Researcher: What surface does this minibinder cover, and what should I know before we go through its mutations? The target is the N(2)-fixation sustaining protein CowN from Sphaerotilaceae.

Target sequence: MSSLTSNAAVDRYVSFKGIDYDGNVRRVLDHLERYRRRDPQHRLLDYLARQRSLTSGARRDDLLLLHSLVNPIRDLFEAGSDQPALADLDRLEQECF

Starting binder: SSPREAAIVEYLGSQMKGKVRRKFERERAAGEKPTREELMKYVDGSIDRVLWIYGVDSENVREQLREILLELVNELLAQ

This is the structural model for those sequences.
Amino acid sequence: MSSLTSNAAVDRYVSFKGIDYDGNVRRVLDHLERYRRRDPQHRLLDYLARQRSLTSGARRDDLLLLHSLVNPIRDLFEAGSDQPALADLDRLEQECF
Amino acid sequence: SSPREAAIVEYLGSQMKGKVRRKFERERAAGEKPTREELMKYVDGSIDRVLWIYGVDSENVREQLREILLELVNELLAQ
């Protein structure tokens, strides 16, 4: 074990400090749930719901899923001209990614 | 680097270039003049978070991502 491992862990913790991961994830997921209620057969929304049901719901699992789908989610919100949803997605992208 | 690490760099690099460009364009549209130092601070923090999200513990991947994003930052600032 090296001293760099301890120092690196501290440095990376500072990089994460003050970030509201749960709030950012919840706000975007709430928008997506609203879209799914309106269009239950939408392929992206169905895929997202299925993938979430396969995890424990841990924060990192939701972040991974949303990062991997961020561009199609943006396309969805843009197609709806949904400025509040786009703002929440942008905040998620800027703060958590 | 291994073929697996190269694929990770290609995938994450492409995604991260997009968000750096979007951040730059938003700030310019708001009348801000982002500096190289400010953009690279964002880039370094973003690399930390993305590698944590994907569970990637590779200094080689980190270094290659940083090189790609520094090149992009230099391109954006030269415009």

Modeller: It covers a mostly helical surface that includes the target's C-terminus, where aromatic and aliphatic side chains lie among charged ones. The binder's first two helices supply most of the contacts. All structures and binding effects here are computed, not measured.

Researcher: What does Arg49His, in the binder's second helix, do?

Modeller: Predicted affinity decreases sharply. Arg49 lies against target Phe16, Cys96 and Phe97 and hydrogen-bonds to the backbone of Glu95 and Phe97. Histidine keeps that packing and bonds to target Tyr21, but loses the backbone bonds, probably because it is too short. Binder Ser46 and Asp48 also lose their hydrogen bonds to the target.

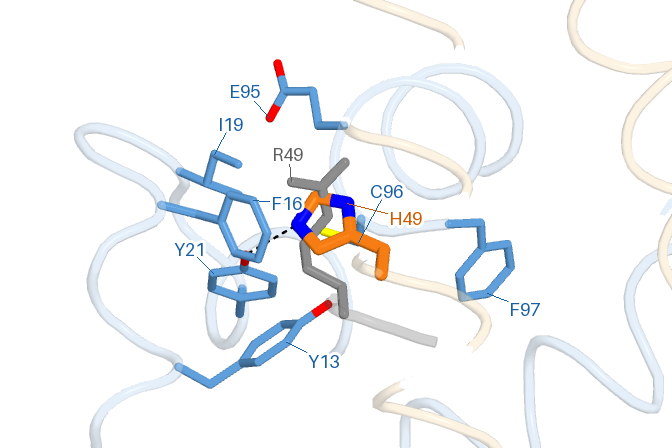
Arg49His, with the old side chain gray, the new one orange and target residues blue, including Phe16, Tyr21, Glu95 and Phe97. These views use one predicted model apiece and draw its polar contacts as dashes; the text follows the consensus of the predictions, so the two can differ.

Researcher: And Gln15Leu, in the first helix?

Modeller: Predicted affinity increases, and this variant becomes the parent sequence. Leucine gives up glutamine's hydrogen bond to target Asn71 but still rests against target His67, which binder Val50 now touches too. Nonpolar cover for that ring seems worth more than the lost bond.

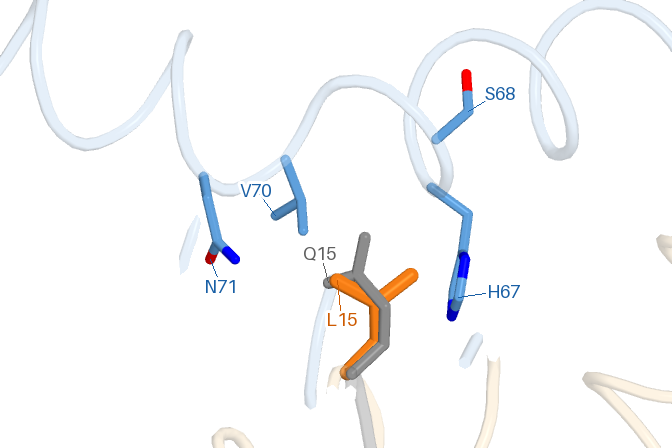
Gln15Leu beside target His67, Ser68, Val70 and Asn71.

Researcher: How does Leu12Met, a turn earlier, compare with that parent?

Modeller: The predicted effect is negative. Leu12 only grazes target His67, and methionine finds no lasting contact. Binder Asp48 also loses its salt bridge to target Arg12, and binder Arg49 its bond to the backbone of target Ser15, so the cost may be indirect.

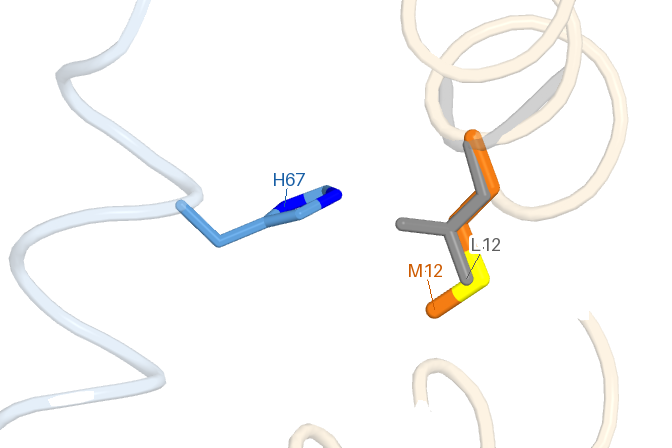
Leu12Met near target His67.

Researcher: What about Leu15Val/Arg49Met?

Modeller: Predicted affinity decreases greatly, and the binder cannot be placed reliably. Methionine cannot donate arginine's hydrogen bonds to the target backbone, and valine has less reach than leucine toward target His67. Either change could be responsible.

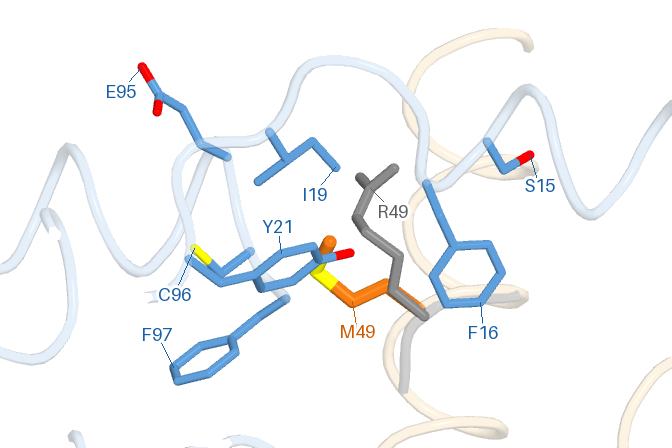
Arg49Met laid onto the parent's pose, near target Phe16, Glu95, Cys96 and Phe97.

Researcher: What happens with Asp48Trp, in the second helix?

Modeller: It decreases predicted affinity. Aspartate forms a salt bridge with target Arg12, hydrogen-bonds to Ser15 and touches Phe16. Tryptophan holds none of these contacts, and binder Glu59 also loses its pairing with target Arg12. A small acid apparently suits this spot better than a bulky ring.

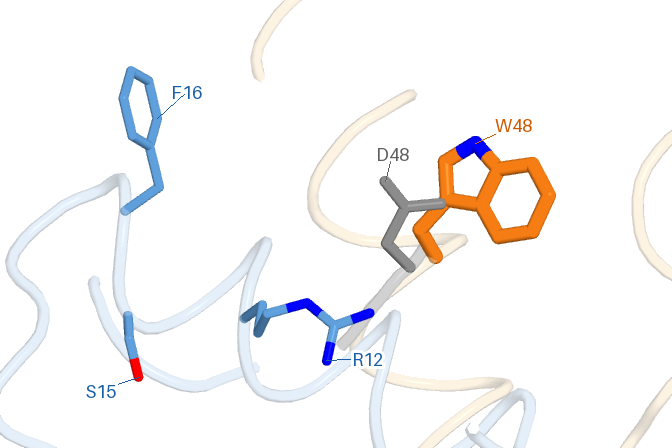
Asp48Trp with target Arg12, Ser15 and Phe16.

Researcher: And reversing a charge with Arg49Glu?

Modeller: The predicted effect is strongly negative, with no dependable bound arrangement. Arginine donates hydrogen bonds to the backbone of target Ser15, Glu95 and Phe97 in the parent. Glutamate cannot, and the target's acidic C-terminal end may repel it.

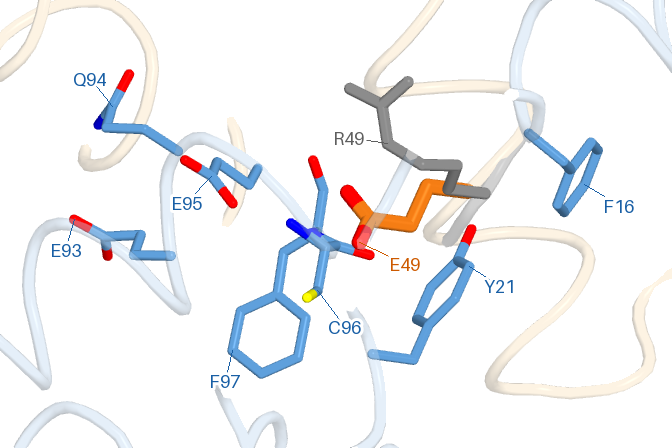
Arg49Glu laid onto the parent's pose, near target Phe16, Glu93, Glu95 and Phe97.

Researcher: How does Arg22Ile/Gly55Ala fare?

Modeller: There is a large decrease in predicted affinity. In the first helix, Arg22 pairs with target Glu93, despite lying against the like-charged Arg74, while isoleucine engages neither. Binder loop position 55 skims target Arg60 before and after. The lost salt bridge is a plausible cause, though the mutations are not separated.

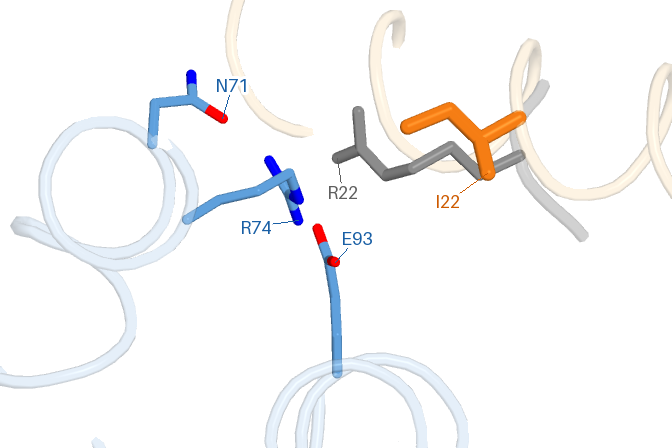
Arg22Ile with target Asn71, Arg74 and Glu93.

Researcher: What about Tyr11His/Lys23Leu, both in the first helix?

Modeller: Predicted affinity decreases steeply. Histidine loses tyrosine's faint contact with target Ser68. Leucine settles against target Tyr13 and Gln94, where lysine only brushes Gln94. However, the binder shifts, and its Asp48 disengages from target Arg12 and Ser15, which may outweigh the new packing.

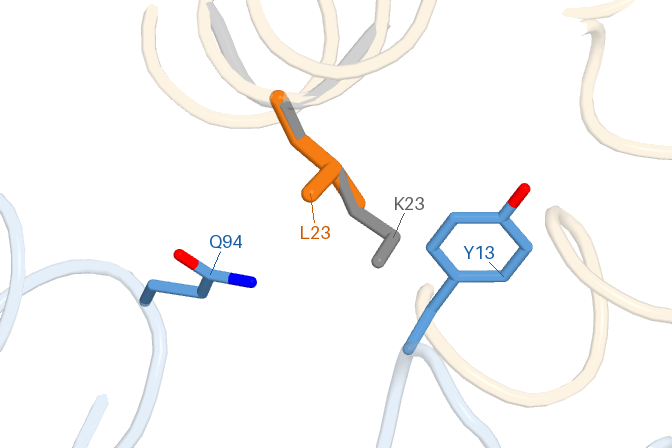
Lys23Leu near target Tyr13 and Gln94, with the old binder laid onto the new pose.

Researcher: And Tyr42Phe/Arg49Trp, in the second helix?

Modeller: This pair has a strongly negative predicted effect, and the binder's position becomes uncertain. Phenylalanine lacks the hydroxyl that presumably bonds Tyr42 to target Gln94. Tryptophan is unlikely to reproduce arginine's bonds to the target backbone. Both losses could contribute.

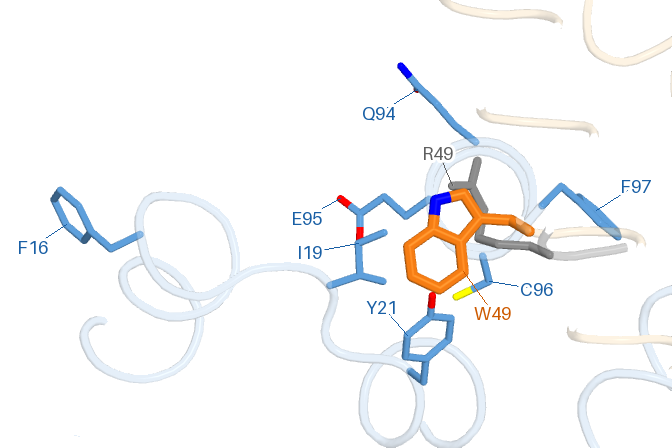
Arg49Trp among target Phe16, Tyr21, Cys96 and Phe97.

Researcher: What does Gly18Asp/Tyr54His do?

Modeller: The predicted effect is positive, and both mutations join Leu15 in the parent sequence. In the first helix, Asp18 lightly touches target Asn71, where glycine has no stable contact. In the second, His54 keeps tyrosine's packing against target Leu64 and its hydrogen bond to His67, but no longer lies against that ring. Binder Asp48 also lets go of target Ser15. These contacts do not readily explain the gain or show which mutation provides it.

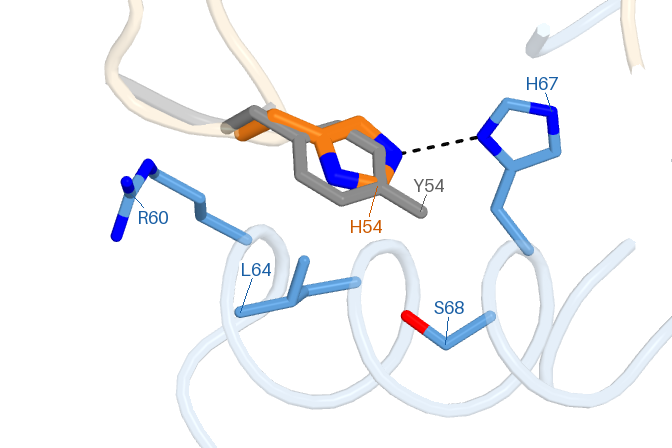
Tyr54His with target Arg60, Leu64, His67 and Ser68.

Researcher: From that parent, what about Arg26Thr/Val50Ala?

Modeller: Predicted affinity decreases substantially. Threonine removes the first helix's salt bridge to target Asp90. In the second helix, Val50 sits against target His67 and Phe97, whereas alanine scarcely reaches His67. Binder Ser46 also loses its bond to the target's Phe97 backbone. Lost charge pairing and lost packing may both matter.

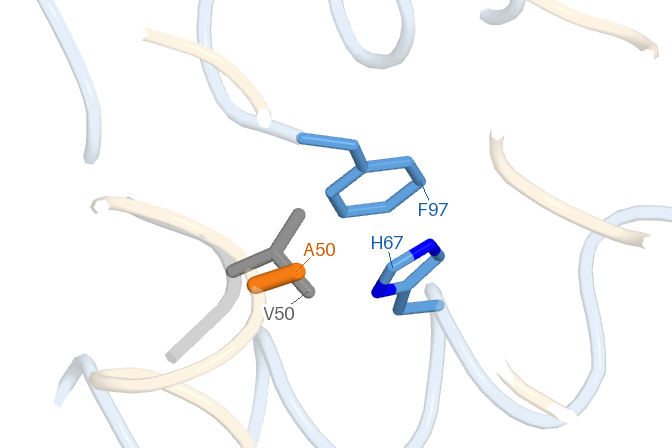
Val50Ala beside target His67 and Phe97.

Researcher: And Arg26Val/Arg49Gln?

Modeller: The predicted effect is very negative, leaving no trustworthy model of the complex. Valine cannot form a salt bridge with target Asp90. Glutamine can donate hydrogen bonds, but is shorter than arginine and neutral, so it may serve the backbone of target Glu95 and Phe97 poorly.

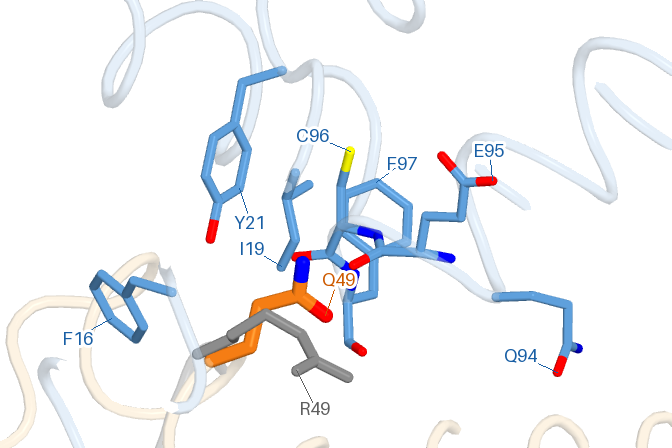
Arg49Gln laid onto the parent's pose, near target Phe16, Glu95, Cys96 and Phe97.

Researcher: How about Tyr42Arg/Val50Met?

Modeller: Predicted affinity decreases sharply, and no clear binding position emerges. The parent's Tyr42 hydrogen-bonds to target Gln94, and its Val50 fits against target His67 and Phe97. Arginine might disrupt that bond, or the longer methionine might crowd those rings.

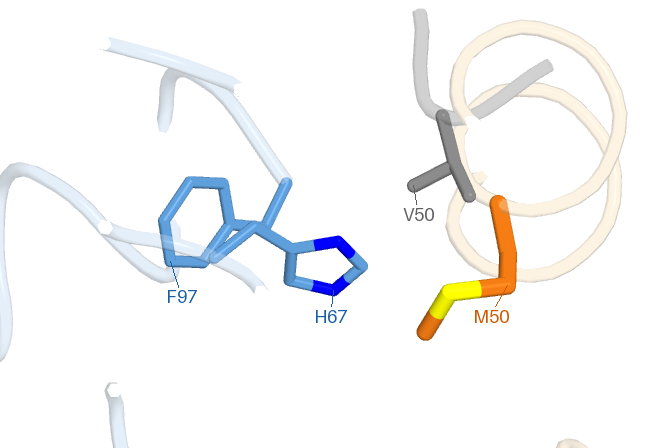
Val50Met with target His67 and Phe97.

Researcher: What follows from Ser46Glu/Gly55Ala?

Modeller: A large decrease in predicted affinity, again without a reliable placement. Ser46, in the second helix, bonds to the backbone of target Phe97, and glutamate would bring bulk and negative charge to that chain end. Alanine may also strain the binder's loop near target Arg60. Both variants containing Gly55Ala fare poorly, but neither isolates it.

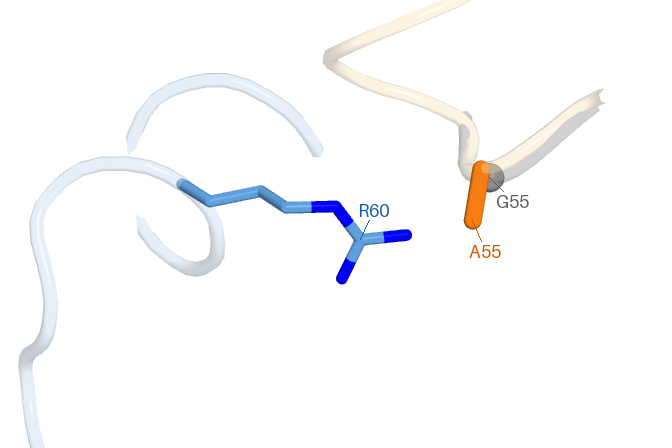
Gly55Ala laid onto the parent's pose, beside target Arg60.

Researcher: What about Leu12Phe/Leu15Phe?

Modeller: The predicted effect is strongly negative. Binder Phe12 makes fuller contact with target His67, while binder Phe15 leaves that ring for target Val70 and Asn71. Farther along, binder Lys19 loses its packing against target Glu93 and Phe97, and binder Arg22 its packing against target Arg74, although both gain polar contacts. The larger rings seem to disturb how the first helix sits.

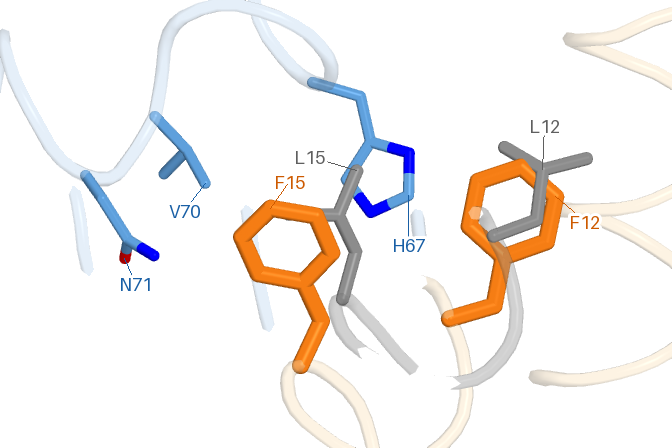
Leu12Phe/Leu15Phe with target His67, Val70 and Asn71.

Researcher: And Ile53Phe, in the second helix?

Modeller: Predicted affinity decreases greatly. Isoleucine nestles among target Leu63, Leu64 and Phe97, and its backbone bonds to target Arg60. Phenylalanine keeps only the leucine contacts, and binder Arg49 and Trp52 both separate from target Phe16. Shape appears to matter here as well as hydrophobicity.

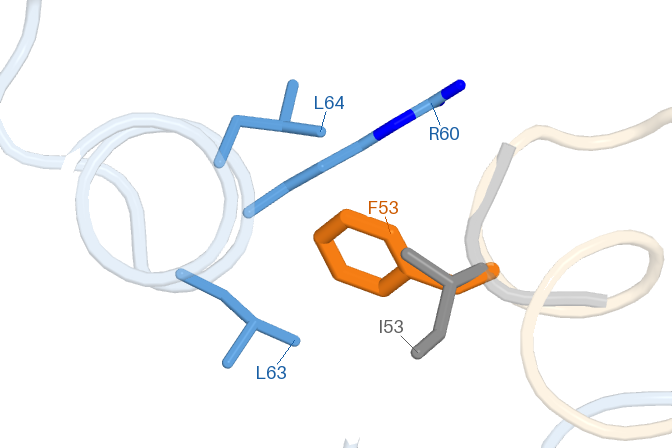
Ile53Phe near target Arg60, Leu63 and Leu64, with the old binder laid onto the new pose.

Researcher: What does Val50Tyr do?

Modeller: Its predicted effect is large and negative. Tyrosine retains contact with target His67 and Phe97 and adds a hydrogen bond to His67. But binder Leu15 parts from that histidine, binder Ser46 loses its bond to target Phe97, and binder Ile53 leaves target Leu63. The extra bulk probably displaces its neighbours.

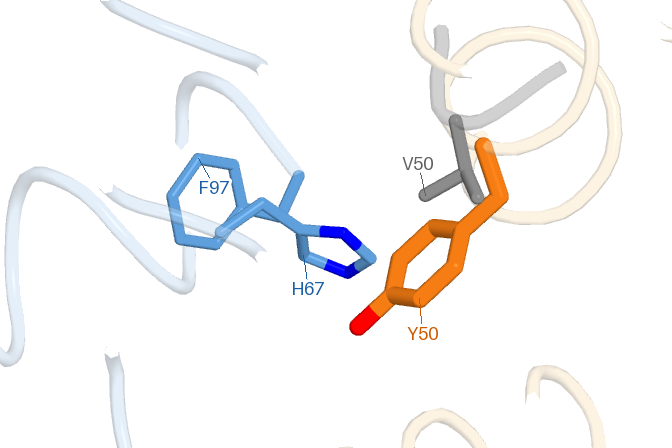
Val50Tyr beside target His67 and Phe97.

Researcher: Which design comes out best overall?

Modeller: Gln15Leu/Gly18Asp/Tyr54His, which has a confidently modelled interface and much higher predicted affinity than the start.

Final sequence: SSPREAAIVEYLGSLMKDKVRRKFERERAAGEKPTREELMKYVDGSIDRVLWIHGVDSENVREQLREILLELVNELLAQ

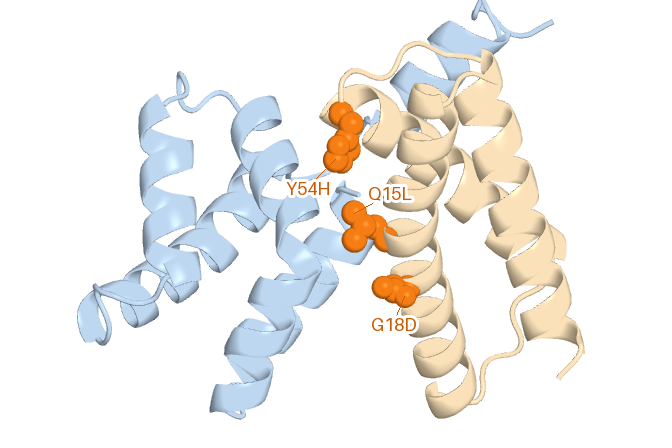
The final complex, with the target pale blue, the binder pale orange and the side chains of Gln15Leu/Gly18Asp/Tyr54His as orange spheres.

Researcher: So what does this target want from a binder?

Modeller: The predictions favor arginine at binder position 49, bonding to the target's C-terminal backbone, with the small Ser46 alongside. They favor compact, branched Val50 and Ile53 against target Phe97, with binder Trp52 covering target Phe16, Arg60 and Leu63. Around target His67, they favor leucine at binder position 15 and a hydrogen-bonding ring at 54, although histidine's advantage appears only together with Asp18.

Basic side chains at binder positions 19, 22 and 26 complement target Glu93 and Asp90, and binder Tyr42 bonds to target Gln94, though no variant isolates their contributions. The predictions argue against replacing Arg49, putting large aromatics at 48, 50 or 53, or placing phenylalanines at both 12 and 15. A new contact tends not to pay when it dislodges those around it.